User: What surface does this nanobody cover on the antibiotic biosynthesis monooxygenase from Novosphingobium?

Target: MILVIGTFRIPPENLALALPLAERVVHATRAEDGCIAYSYAQDLLDPGLIHVSEKWRDRAALDAHFKTAHMQAWITERASLALHDRAIRVFESDEGVAV

Starting nanobody: QVQLVESGGGVVQPGRSLRLSCAASGSISRLLGMGWYRQAPGKQRELVASIIVKDGKTNYADSVKGRFTISRDNSKNTMYLQMNSLKPEDTAVYYCYAVYLEPNPGGLWDGIEYWGQGTQVTVSS

Model: It mainly covers the largely helical stretch from target F66 to S80. Binder L32 and V99 rest against target I75, while binder D110 forms salt bridges with target R78 and R86. Numbering is sequential along each chain, not an antibody scheme. Nothing is measured in a lab: the structures and every effect come from a model's predictions.

User: With the start as the baseline, what does L108M do?

Model: In CDR3, L108 lies against target R59, L62 and V90. Predicted binding is essentially unchanged, so the baseline stays. Methionine is similarly hydrophobic, but its contacts cannot be placed reliably.

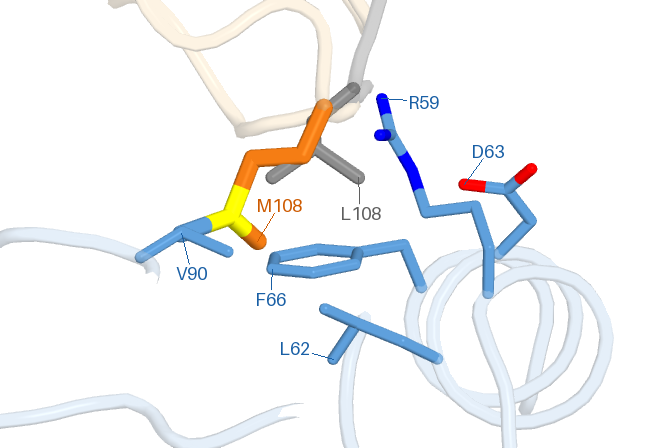
L108M, with the old side chain gray, the new one orange, and target R59, L62, D63, F66 and V90 blue. These views use one predicted model apiece and draw its polar contacts as dashes; the description keeps to bonds found in a majority of the models.

User: And L101V?

Model: L101, also in CDR3, grazes target F66 and Q72. The edit is predicted to diminish binding. No dependable pose emerges, though the shorter valine may fall out of reach.

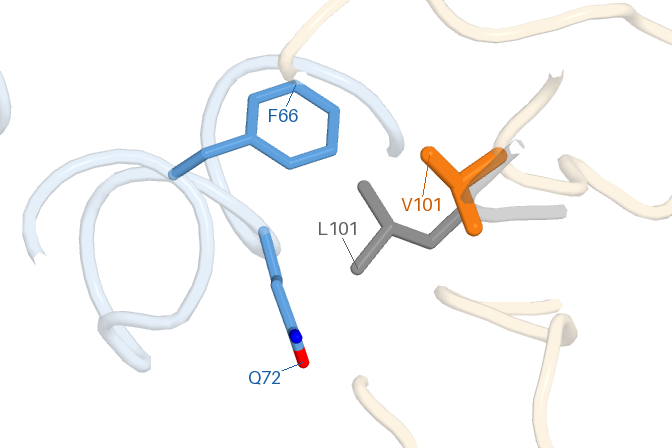
L101V beside target F66 and Q72.

User: What about L101Y+D110N?

Model: This replaces that leucine and the aspartate paired with target R78 and R86. Predicted binding is reduced, and the pose is uncertain. Losing the negative charge could explain it, but the edits are not separated.

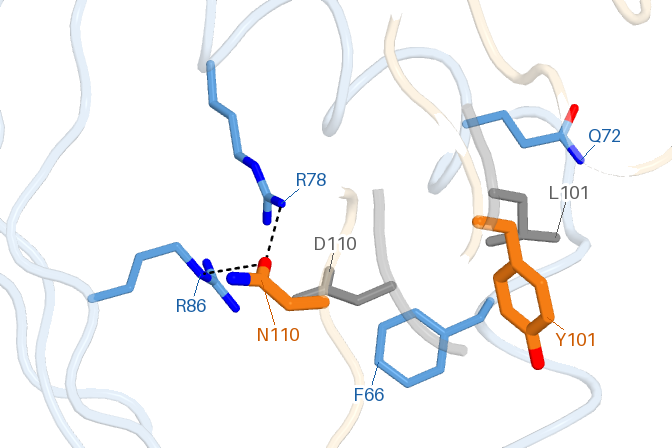
L101Y+D110N with target F66, Q72, R78 and R86.

User: L32R+Y97I?

Model: L32 in CDR1 contacts target Q72 and I75, while Y97 in CDR3 skims target T76, A79 and S80. Predicted binding is reduced. Placement is unresolved; either a charge beside target I75 or the missing ring might be responsible.

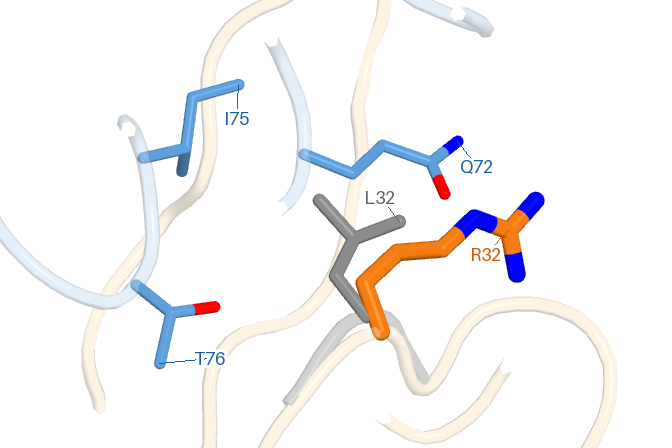
L32R laid onto the baseline pose, near target Q72, I75 and T76.

User: How does I28V+I112Y fare?

Model: Neither I28 in CDR1 nor I112 in CDR3 consistently touches the target. Predicted binding is about unchanged, and the baseline stands. The replacements also make no steady contact. Elsewhere, binder Y37 gains a hydrogen bond to the target S80 backbone, while binder W109 leaves target F66.

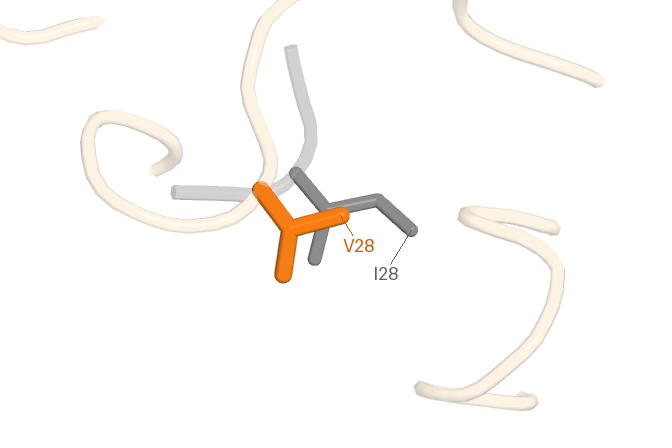
I28V, with no target residue close enough to draw.

User: And L32I+G107S?

Model: L32 sits on target Q72 and I75, and G107 in CDR3 brushes target R59 and D63. Predicted binding is greatly improved, making this design the baseline. I32 keeps the same partners, S107 has no steady contact, and the pose shifts. Framework Y37 now hydrogen-bonds to the backbone of target T76 and E77 and rests on A79. Binder K57 no longer sits near like-charged target R24, though binder D110 loses its bridge to target R78. The gain may come from this reseating, and neither edit alone can be credited.

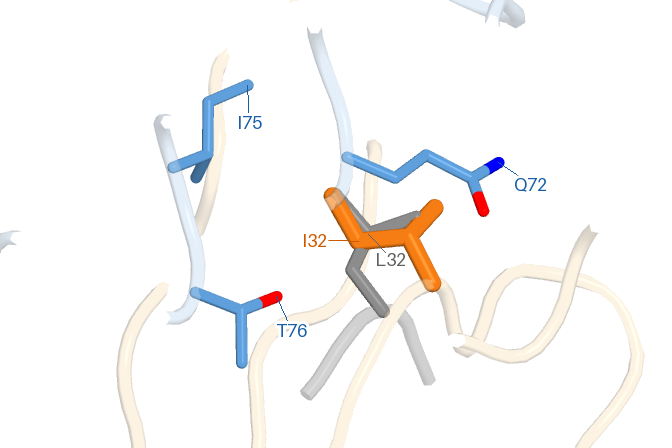
L32I with target Q72, I75 and T76.

User: From there, what does I32S+M34Y do?

Model: I32 meets target Q72 and I75, and nearby binder M34 just reaches target T76. Predicted binding is sharply reduced, with no reliable pose. Serine may give up hydrophobic packing, or tyrosine may crowd the site.

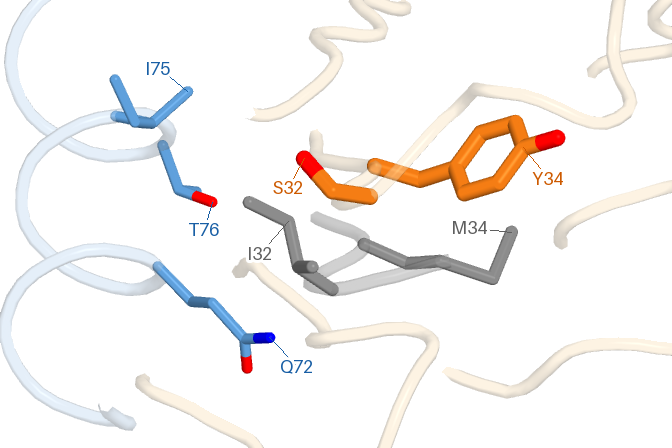
I32S+M34Y near target Q72, I75 and T76.

User: What about I32S+S107D?

Model: The same I32 edit comes with one at S107, which has no lasting target partner. The pair is predicted to diminish binding greatly. The pose is unresolved, but both I32S designs point to lost packing as a likely cause.

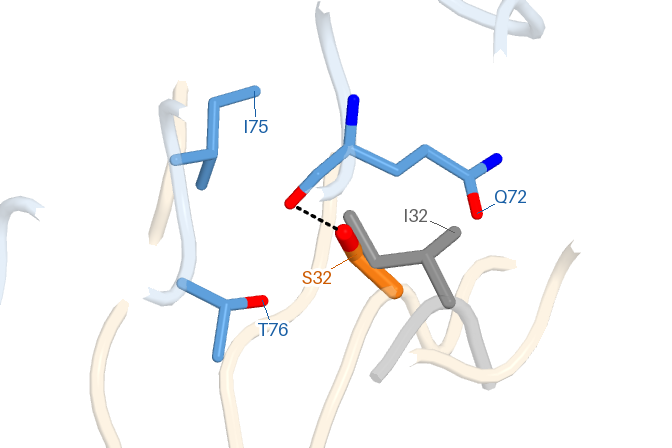
I32S beside target Q72, I75 and T76.

User: G33Q+E113V?

Model: G33 in CDR1 lightly touches target T76, as E113 in CDR3 does target A79. Predicted binding is much reduced. No trustworthy pose results; perhaps glutamine cannot fit where glycine approaches the helix.

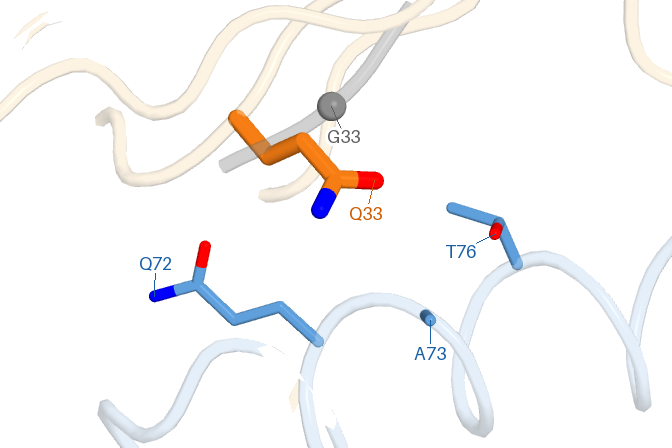
G33Q with target Q72, A73 and T76.

User: And Y97D+L108F?

Model: In this baseline, Y97 lies on target T76 and A79, and binder L108 on target L62 and F66. Predicted binding is strongly reduced, and placement is uncertain. Aspartate may put a charge where a ring fits, or phenylalanine may be too bulky.

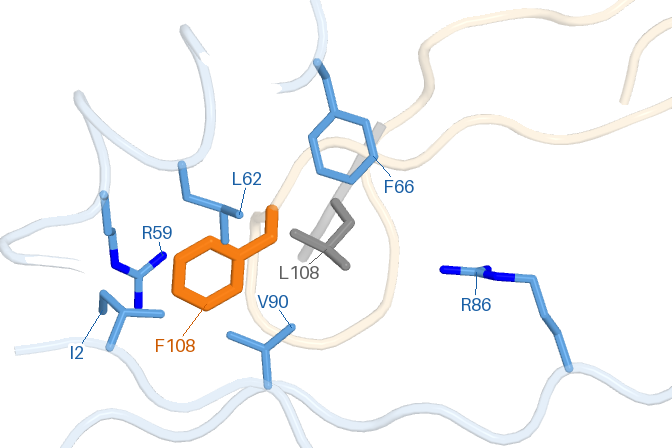
L108F among target R59, L62, F66 and V90.

User: How about G33S+V99T?

Model: G33 skims target T76, and V99 in CDR3 presses on target I75. These edits are predicted to diminish binding severely. Without a dependable pose, I can only infer that added hydroxyls may suit this close, partly hydrophobic contact poorly.

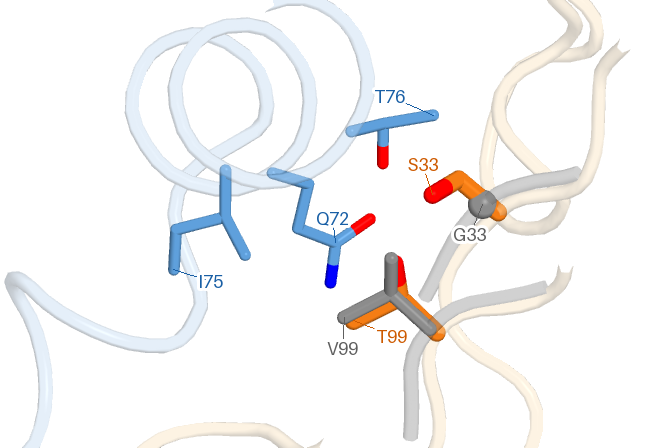
G33S+V99T laid onto the baseline pose, beside target Q72, I75 and T76.

User: I32L+G33A?

Model: I32 contacts target Q72 and I75, with binder G33 grazing target T76. Predicted binding is greatly reduced, and the pose is unclear. Restoring leucine may undo the earlier shift, or even a methyl group at position 33 may be too much.

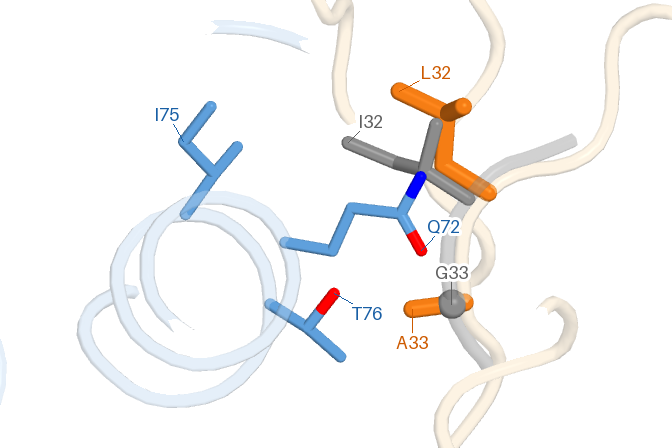
I32L+G33A laid onto the baseline pose, near target Q72, I75 and T76.

User: What does I28V+L101Y do?

Model: I28 has no steady contact, while L101 now rests against target F66. Predicted binding is improved, and this becomes the baseline. Y101 hydrogen-bonds to target Q72 and the F66 backbone, and binder V99 gains contact with target T76. V28 still has no partner, so tyrosine's reach and hydroxyl are the likelier cause. The earlier loss with L101Y+D110N may reflect D110N or the different pose.

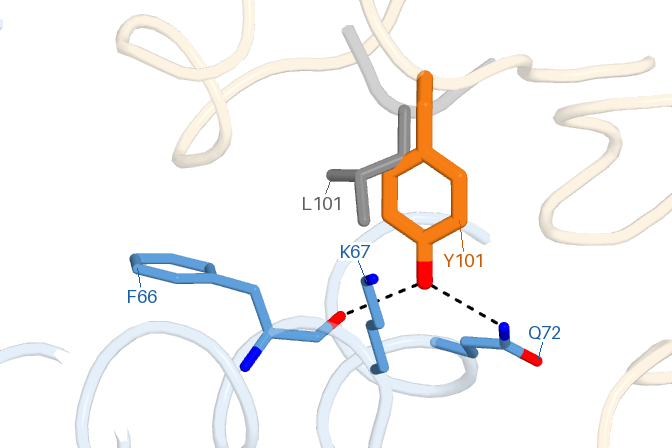
L101Y with target F66, K67 and Q72.

User: And I52V+D110R?

Model: I52 in CDR2 covers target Q72, A73 and T76; binder D110 bridges both target R78 and R86 in this baseline. Predicted binding is sharply reduced. V52 no longer reaches target T76, and R110 puts positive charge near target R86. Binder Y37 and S50 lose contacts with target E77, as does binder Q44 with target N14. Repulsion and thinner packing may both contribute.

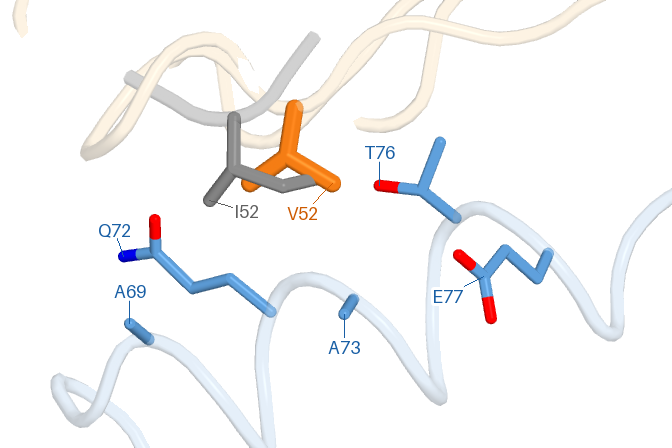
I52V among target A69, Q72, A73, T76 and E77.

User: N59V+Y97L?

Model: N59 in CDR2 hydrogen-bonds to target E77, and binder Y97 covers target T76 and A79. The design is predicted to diminish binding greatly. V59 touches target E77 without that bond, and L97 keeps only target A79. Binder S50 and V99 lose their packing on target E77 and T76 respectively, which a new contact between binder E113 and target A79 apparently cannot offset.

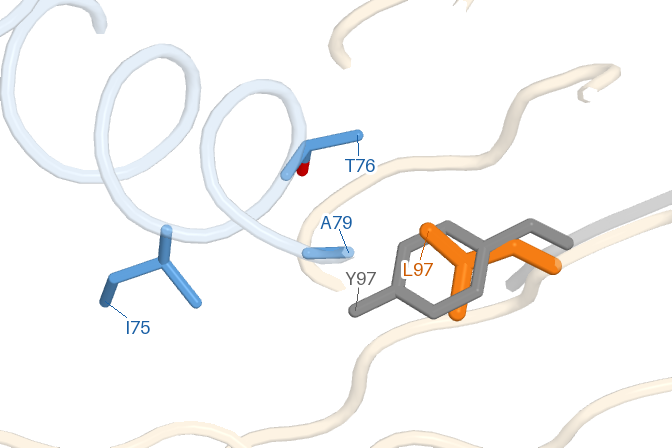
Y97L beside target I75, T76 and A79.

User: What about Y97K?

Model: This replaces only the ring lying on target T76 and A79. Predicted binding is greatly reduced. No reliable pose appears, but a flexible, charged lysine probably substitutes poorly for a flat aromatic face on this uncharged patch.

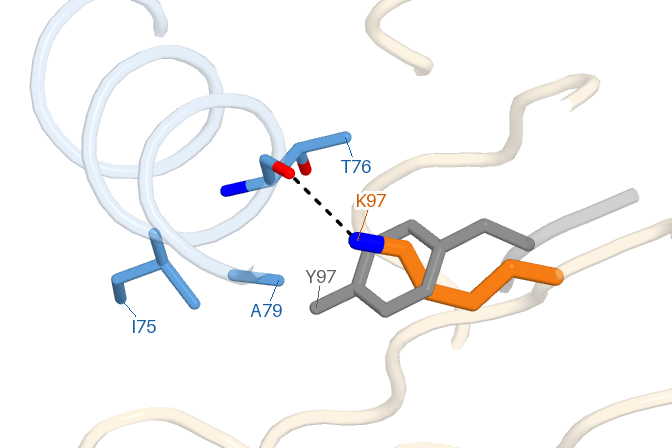
Y97K near target I75, T76 and A79.

User: And V53A?

Model: V53 in CDR2 just brushes target Q72. The edit is predicted to boost binding and is kept. A53 touches that residue as lightly as before. Elsewhere, binder D110 adds packing against target R86, and binder D55 leaves target A69. These contacts do not clearly explain the gain.

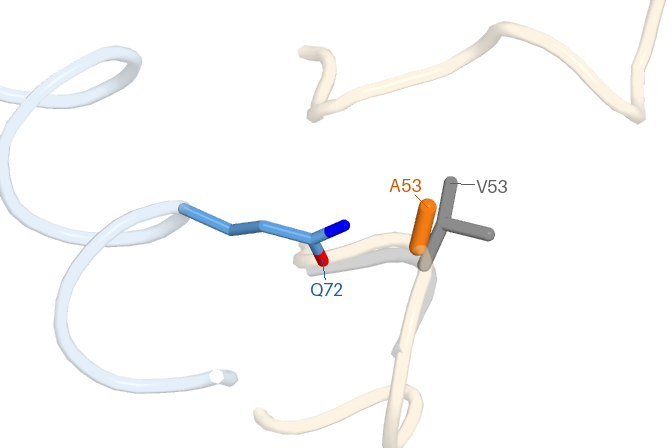
V53A beside target Q72.

User: Which design is best overall, and what does this target want?

Model: The best carries I28V+L32I+V53A+L101Y+G107S. Its predicted binding is greatly improved over the start, and its interface is confidently modelled.

Final nanobody: QVQLVESGGGVVQPGRSLRLSCAASGSVSRLIGMGWYRQAPGKQRELVASIIAKDGKTNYADSVKGRFTISRDNSKNTMYLQMNSLKPEDTAVYYCYAVYYEPNPGSLWDGIEYWGQGTQVTVSS

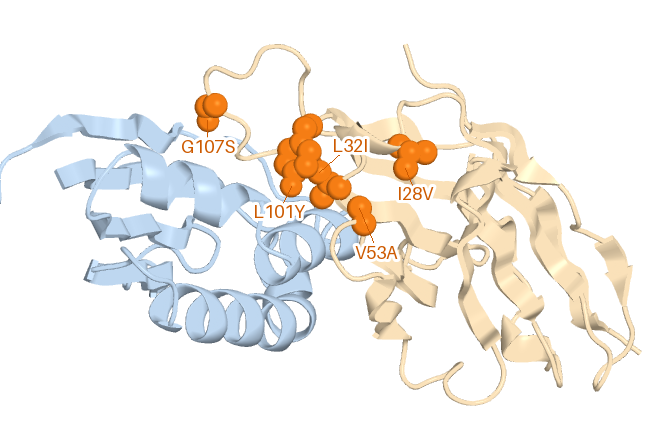
The whole final complex, with the target pale blue, the binder pale orange and side chains that differ from the start as orange spheres.

The predictions favor hydrophobic packing along target Q72 to A79, supplied by binder I32, I52, V99 and the Y97 ring, with glycine at 33 where space seems limited. Around this core they favor hydrogen-bonding side chains: binder Y101 toward target F66 and Q72, binder S50 and N59 toward target E77, and framework Y37 toward the target backbone. An acidic residue at binder 110 suits target R78 and R86, flanked by binder L108 on target F66 and binder W109 on target R86 and I88. Alanine is preferred to valine at binder 53.

They argue against lysine at binder 97 and, less certainly because the edits come in pairs, against other non-aromatic residues there, polar residues at 32 or 99, larger residues at 33, valine at 52 or 59, and a neutral or positive side chain at 110.